The surface that the binder covers belongs to a phage tail fiber protein from Nocardiaceae, of which the sequence here may be a single domain. It combines one side of a helix, lined with small and greasy side chains, with neighboring strands and loops that offer an acidic residue, aromatic rings and exposed backbone. The binder is a nanobody, a single antibody domain that makes contact through three loops, CDR1, CDR2 and CDR3, and here also through part of its framework. Both chains are numbered sequentially from the first residue shown, not by an antibody scheme.

Target sequence: MAIATTGLKNTMCDAYKGAGTWLSLHTSSPGSTGANEATGGSPAYARKQTTWGTSSGGAVTGTSVTFDVAAGTYTHWGLWTASSGGTYLDGGALSASQSPGAQSQIVAPITYTQT
Starting binder sequence: QVQLQESGGGLVQPGGSLRLSCAASGRTDNIIFMSWFRQAPGKEREFVAVAIWPTGKPFYADSVQGRFTVSRDDAKNTVYLQMNSLKPEDTAVYYCAIEKSLGDGSYELYWGQGTQVTVSA

In the starting design, binder residues I32 and F33 in CDR1 and F37 and F47 in the framework cover the target's helix at L8, T11, M12, A15 and Y16. From CDR2, I52 rests on target A19, P54 reaches T87 and L89, and the side chain of K57 hydrogen-bonds to the backbone of G18. From CDR3, E99 hydrogen-bonds to target Y112, while S101 and Y107 both hydrogen-bond to D90. All structures and binding effects described here are computed; they are plausible, but nothing has been measured.

The first round makes the substitution V50->I in CDR2, and predicted binding is weaker. V50 only grazes target M12 and A15, whereas I50 sits firmly against both. Meanwhile F47 loses M12 and K57 loses its hydrogen bond to G18. The larger side chain may crowd the helix and disturb its neighbors. The starting design remains the best design so far.

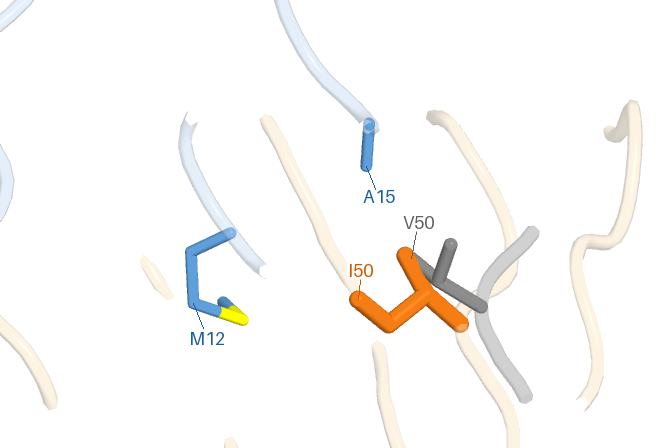
Close-up of V50->I, with the old side chain in gray, the new one in orange and target residues M12 and A15 in blue. These views use one predicted model apiece and draw its polar contacts as dashes; the discussion ignores those that don't recur across predictions.

The second round makes the substitution I52->P in CDR2, and the predicted effect is positive. I52 rests on target A19; P52 rests on A15 instead. Around it, I32 gains Y112, V50 gains M12 and F59 gains T11, though K57 loses its bond to G18, F47 loses M12 and T55 loses T87. Compact, apolar proline probably suits this alanine-rich stretch of helix. P52 is carried forward in the best design so far.

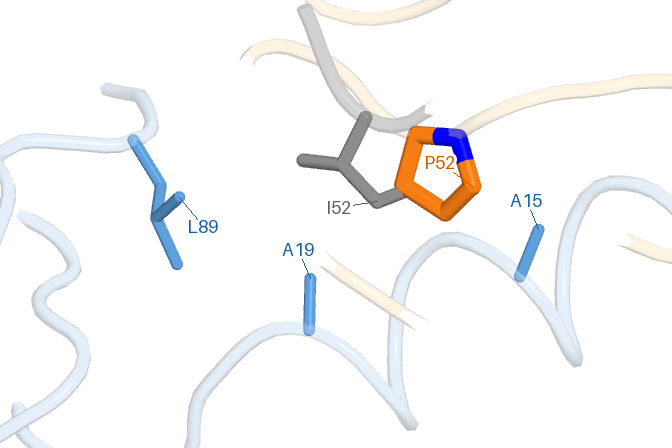
Close-up of I52->P, with target residues A15, A19 and L89.

The next round tests E99->N in CDR3, which ranks far worse than the best design so far. Both side chains hydrogen-bond to target Y112 and Q114, so those bonds do not explain the drop. The binder does settle differently on the target, with I32 losing D90 and V50 losing M12. Asparagine is shorter than glutamate and may fill the space less well. E99 stays.

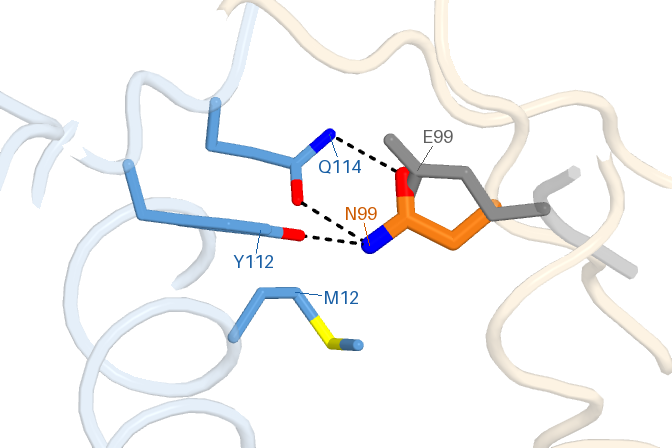
Close-up of E99->N, with target residues M12, Y112 and Q114.

In the fourth round the substitution is Y107->R in CDR3, and predicted binding is much weaker. Y107 hydrogen-bonds to target D90 and lies against both D90 and Y112. R107 forms a salt bridge with D90 and still covers Y112. The opposite charge evidently does not make up for the tyrosine, perhaps because the aromatic ring is lost. Y107 is kept.

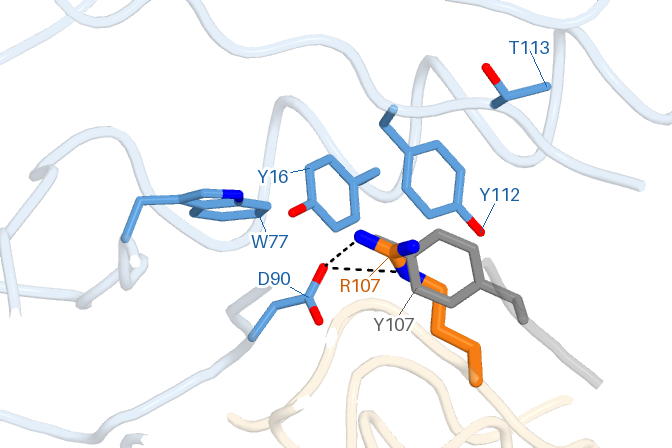
Close-up of Y107->R, with target residues Y16, W77, D90, Y112 and T113.

The fifth round turns to S101->R, also in CDR3, and the result is inferior by the score. S101 makes one hydrogen bond to target D90. R101 appears richer in contacts, with a salt bridge to D90, a hydrogen bond to the backbone of G91 and packing against W77 and G91, but G103 loses its backbone pairing with A93. A long, charged side chain may be too bulky here. S101 remains.

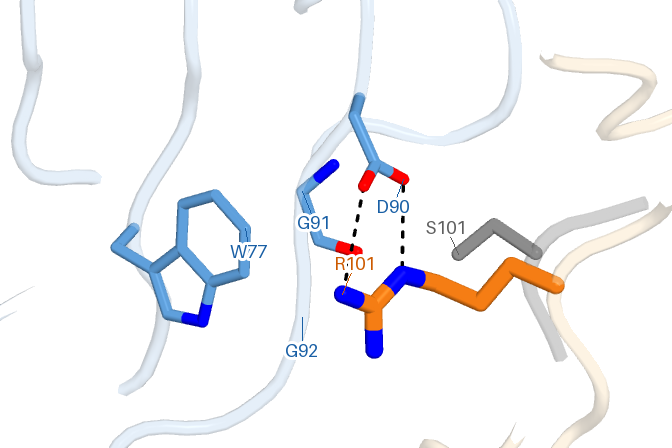
Close-up of S101->R, with target residues W77, D90, G91 and G92.

At the same position, the next round makes the substitution S101->T, which is predicted to bind worse. T101 keeps the hydrogen bond to target D90 and adds packing against it, while D29 in CDR1 gains S32. The contacts therefore give no reason for the loss; the extra methyl group may simply be more than the site accommodates. The best design so far still carries S101.

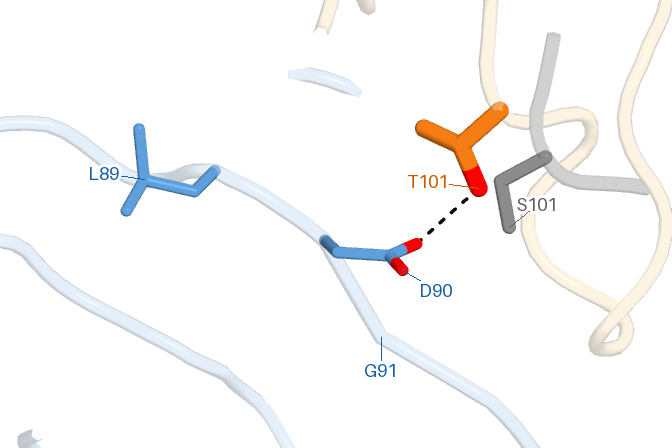
Close-up of S101->T, with target residues L89, D90 and G91.

The seventh round moves to CDR1 with I31->V, and the predicted effect is strongly negative. I31 merely grazes target L89, and V31 has no lasting contact with the target at all. Valine is slightly smaller, which fits the lost touch, but so small a change in contact hardly accounts for so large a drop. I31 is retained.

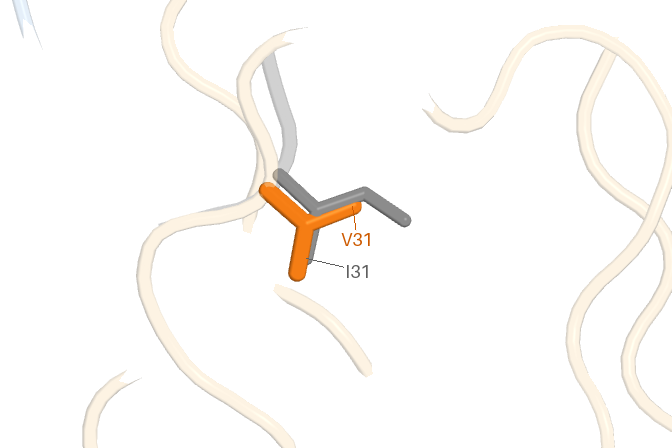
Close-up of I31->V, where no target residue is close enough to be drawn.

The eighth round returns to CDR3 with Y107->L, and it ranks far worse. L107 still lies against target Y112 but loses both the hydrogen bond to D90 and the packing there. Leucine is greasy and cannot hydrogen-bond through its side chain, a likely handicap beside an acid. I32 also loses Y112, and G103 its backbone bond with A93. The tyrosine stays.

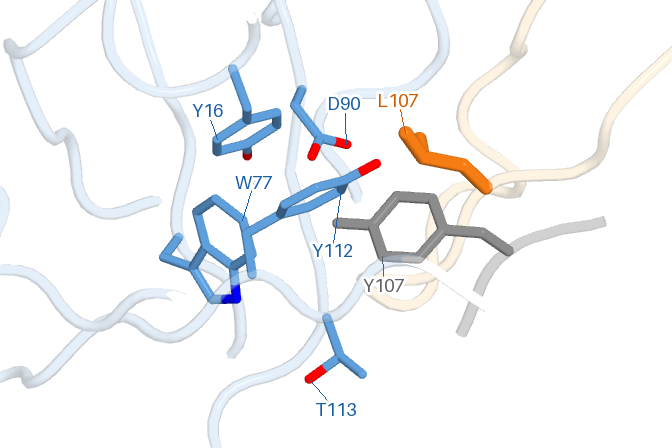
Close-up of Y107->L, with target residues Y16, W77, D90, Y112 and T113.

Next comes Y107->D, and predicted binding is again much weaker than for the best design so far. D107 gives up target D90 and hydrogen-bonds instead to Y112, Q114 and the backbone of T115, with its own backbone bonding to T115 as well. More hydrogen bonds do not rescue it. Two negative charges close together probably repel, which would fit the loss of D90. Y107 is kept.

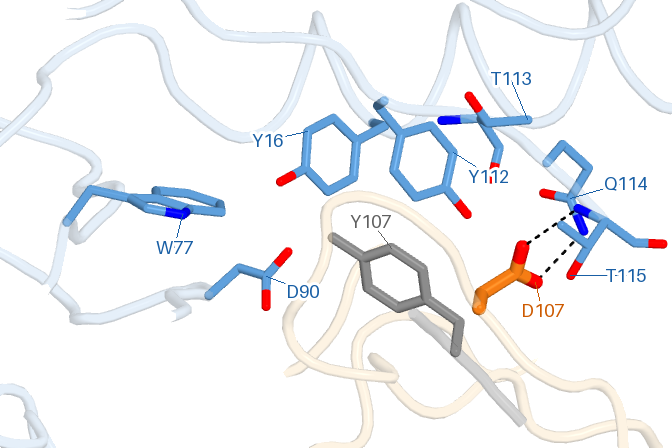
Close-up of Y107->D, with target residues Y16, W77, D90, Y112, T113, Q114 and T115.

The tenth round makes the substitution D29->E in CDR1, which is far inferior by the score. D29 only brushes target S32, while E29 rests squarely against it. Nearby, however, I32 loses D90 and F33 loses both A15 and Y16. The charge is unchanged, so the longer side chain may be what unsettles the loop. D29 remains.

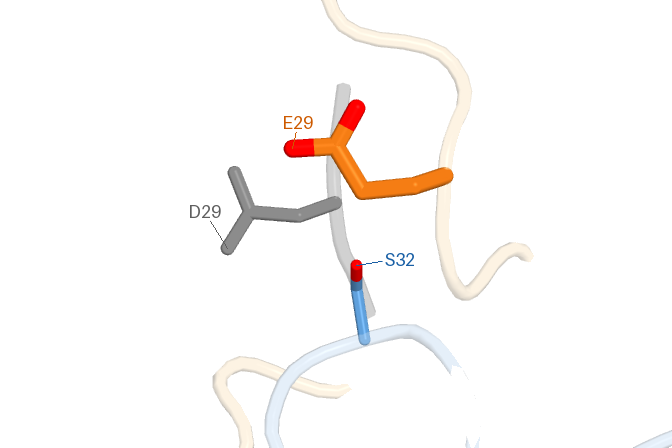
Close-up of D29->E, with target residue S32.

In the following round F59->D is tried in CDR2, and this variant is predicted to bind worse. F59 covers target T11, D14 and A15; D59 scarcely meets T11 and leaves the other two. An acid replaces a broad apolar ring and also brings a negative charge near D14, so both lost coverage and repulsion are plausible causes. F59 is retained.

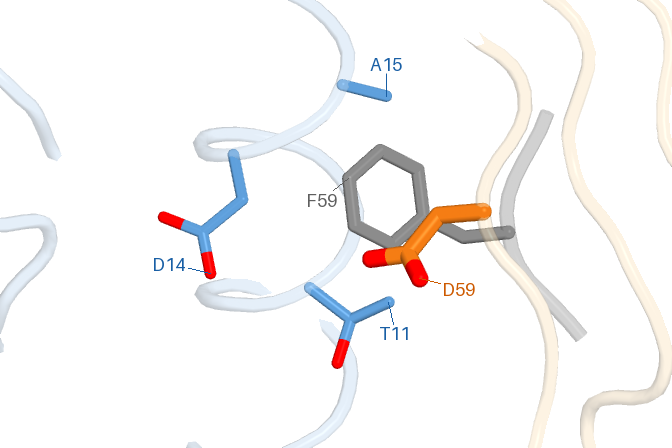
Close-up of F59->D, with target residues T11, D14 and A15.

The twelfth round makes the substitution N30->W in CDR1, and the predicted effect is strongly negative. The side chain of N30 hydrogen-bonds to the backbone of target G31 and rests on S32. W30 keeps neither contact, and the whole binder shifts: S101 loses its bond to D90 and P52 loses A15, while CDR3 gains contacts with T113. Tryptophan is probably too large for this spot. N30 stays in place.

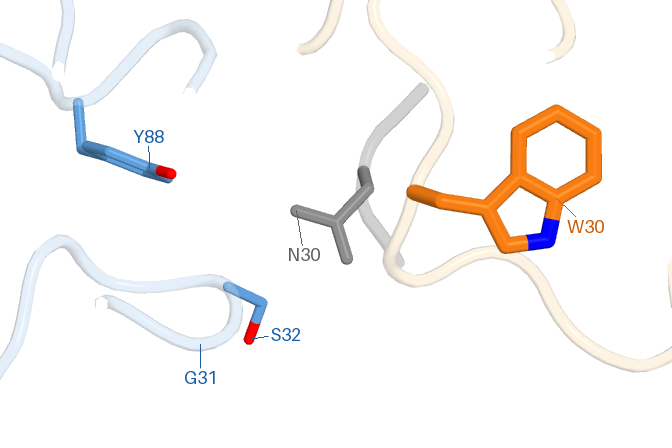
Close-up of N30->W, with target residues G31, S32 and Y88.

The neighboring substitution I32->L comes next, and it ranks worse. I32 touches target Y16, D90 and Y112; L32 keeps the first two but exchanges Y112 for L89. F33 also loses A15 and Y16, although F37 and F47 both gain M12. Leucine is as greasy as isoleucine but branches differently, so shape may matter here. The best design so far keeps I32.

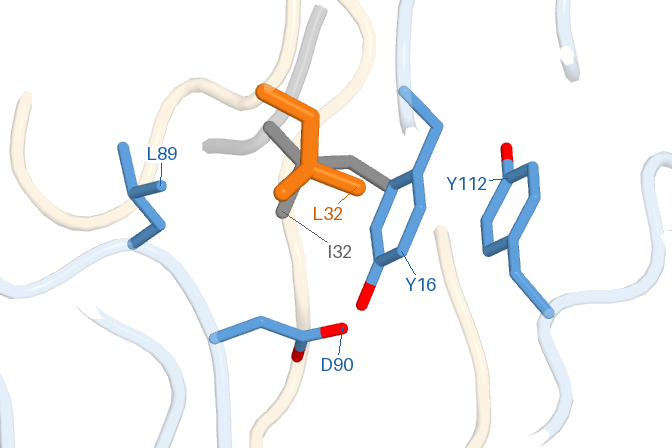
Close-up of I32->L, with target residues Y16, L89, D90 and Y112.

The fourteenth round repeats V50->I, now beside P52, and predicted binding is much weaker. I50 adds target A15 to the M12 contact that V50 already has, and P52 gains A19. In exchange, I32 loses Y112 and F59 loses T11. As before, the added bulk may cost more at neighboring positions than it earns at its own. V50 is kept.

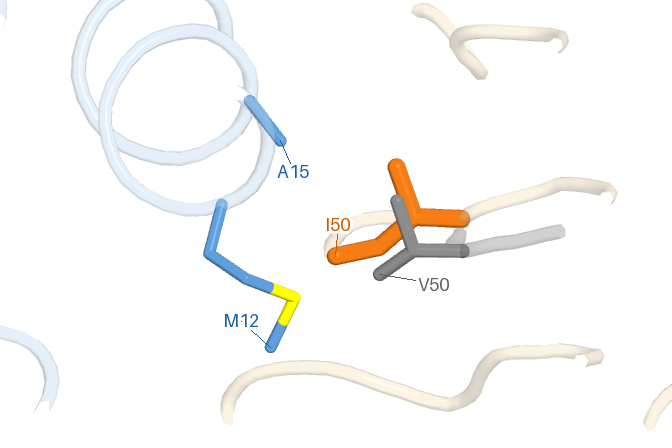
Close-up of V50->I in the presence of P52, with target residues M12 and A15.

The next round makes the substitution Y107->W, and the outcome is far worse by the score. W107 keeps every kind of contact that Y107 has: the hydrogen bond to target D90 and packing against D90 and Y112. Only I32 loses a contact, with Y112, so the contacts leave most of the drop unexplained. The larger ring system may fit poorly. Y107 remains.

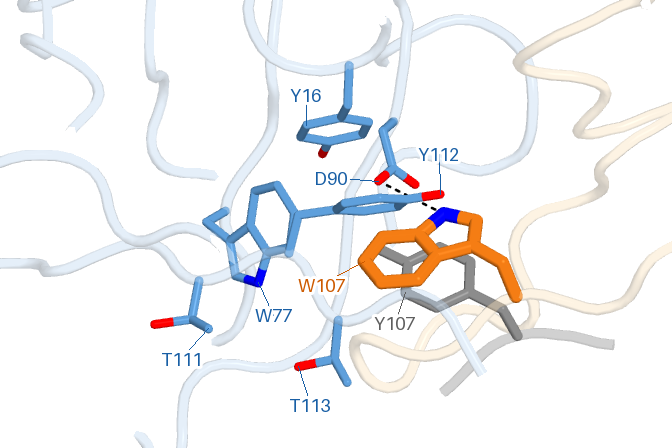
Close-up of Y107->W, with target residues Y16, W77, D90, T111, Y112 and T113.

The sixteenth round tests Y107->H, which is predicted to bind far worse. H107 still hydrogen-bonds to target D90 and lies against Y112 but no longer packs against D90. Histidine is aromatic and polar, yet smaller than tyrosine, so reduced coverage is a possible cause. The tyrosine is carried on.

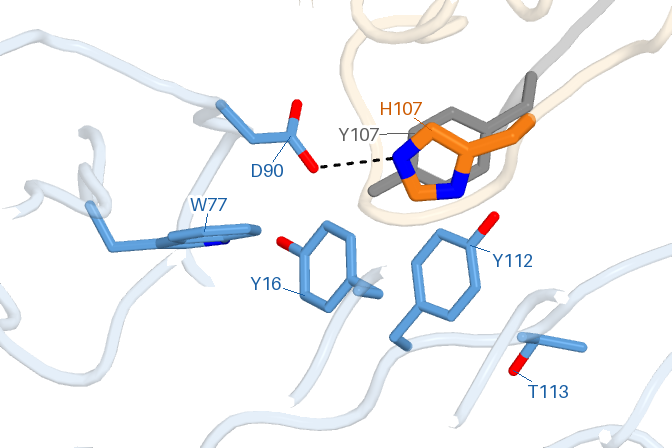
Close-up of Y107->H, with target residues Y16, W77, D90, Y112 and T113.

The round after that makes the substitution L109->F in CDR3, and predicted binding is essentially unchanged. L109 lightly touches target M1 and I3; F109 rests more firmly on I3 and leaves M1. One apolar side chain replaces another at the rim, and the gain and loss may roughly cancel. L109 stays in the best design so far.

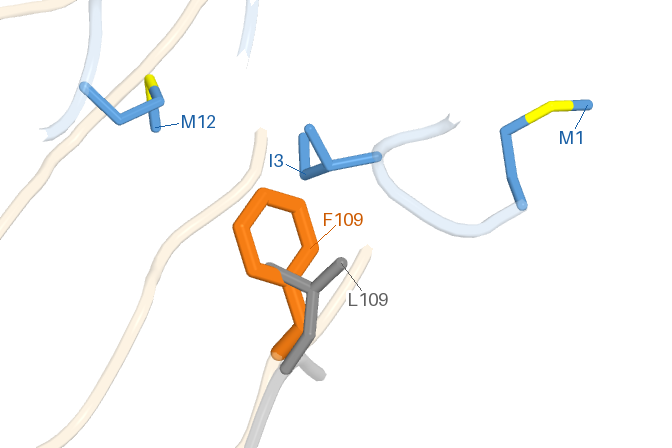
Close-up of L109->F, with target residues M1, I3 and M12.

The eighteenth round returns to position 99 with E99->M, and predicted binding is stronger. M99 gives up the hydrogen bonds to target Y112 and Q114 and only skims both residues. Elsewhere, N30 hydrogen-bonds to the backbone of S32 and F37 gains A2, while I32 loses D90 and Y112 and F33 loses Y16. A long, apolar side chain may suit this spot better than a buried charge. M99 joins P52 in the best design so far.

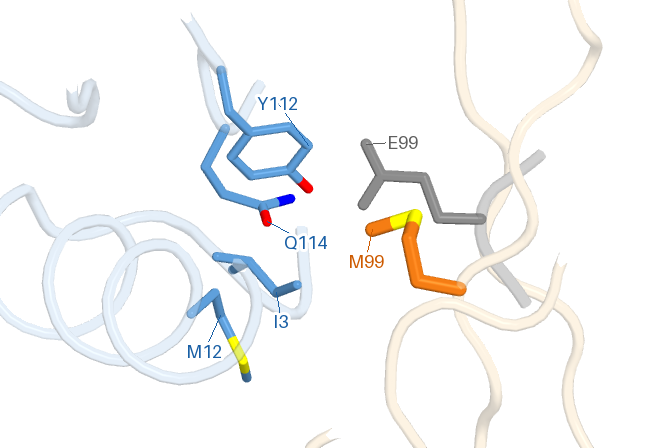
Close-up of E99->M, with target residues I3, M12, Y112 and Q114.

The nineteenth round makes the substitution P54->Y in CDR2, and the predicted effect is positive. P54 scarcely meets target T81 and T87, whereas Y54 lies against T87 and L89. I32 also regains D90, though F59 loses A15. The larger aromatic ring probably covers more of this edge. Y54 is kept alongside P52 and M99.

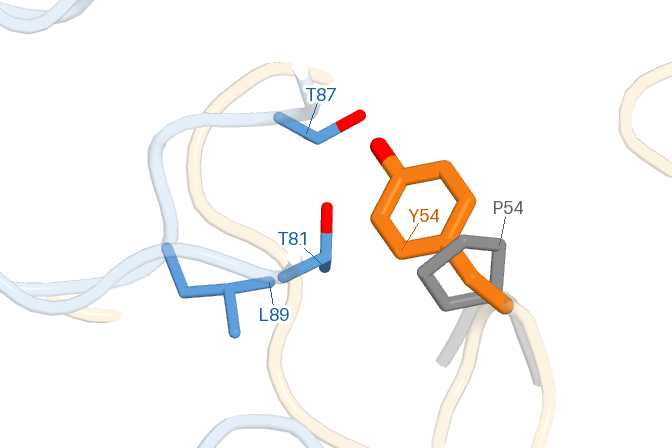
Close-up of P54->Y, with target residues T81, T87 and L89.

The best design overall is therefore the starting nanobody with I52->P, E99->M and P54->Y, and it ranks far better than the start.

Final binder sequence: QVQLQESGGGLVQPGGSLRLSCAASGRTDNIIFMSWFRQAPGKEREFVAVAPWYTGKPFYADSVQGRFTVSRDDAKNTVYLQMNSLKPEDTAVYYCAIMKSLGDGSYELYWGQGTQVTVSA

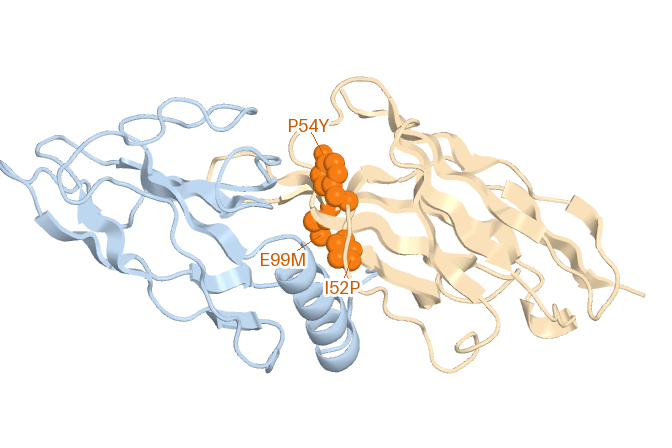
The whole final complex, with the target in pale blue, the binder in pale orange and the side chains that differ from the start as orange spheres.

The predictions favor a binder that covers this target's helix with apolar side chains and meets D90 with a precise polar contact. In the final model, F33, F37 and F47 line the helix around M12, though none of them is varied. F59 helps there too, and an acid in its place is disfavored. Position 50 favors valine over the larger isoleucine on both occasions, and position 52 favors compact proline.

In CDR3, position 107 is the most exacting: arginine, leucine, aspartate, tryptophan and histidine all rank far below tyrosine, even when the bond to D90 survives. Position 101 favors small serine, and a salt bridge to D90 rescues neither arginine variant. Position 99 favors long, apolar methionine over glutamate, and glutamate over asparagine, so its hydrogen bonds seem dispensable. Position 109 tolerates leucine or phenylalanine.

At the outer edge, a tyrosine at position 54 is favored for covering T87 and L89. In CDR1, D29, N30, I31 and I32 are each best left alone against the single alternative tried, though the contacts explain this only in part. What to avoid is extra bulk at 30, 50 and 101, acids at 59 and 107, and the assumption that more contacts must mean stronger predicted binding.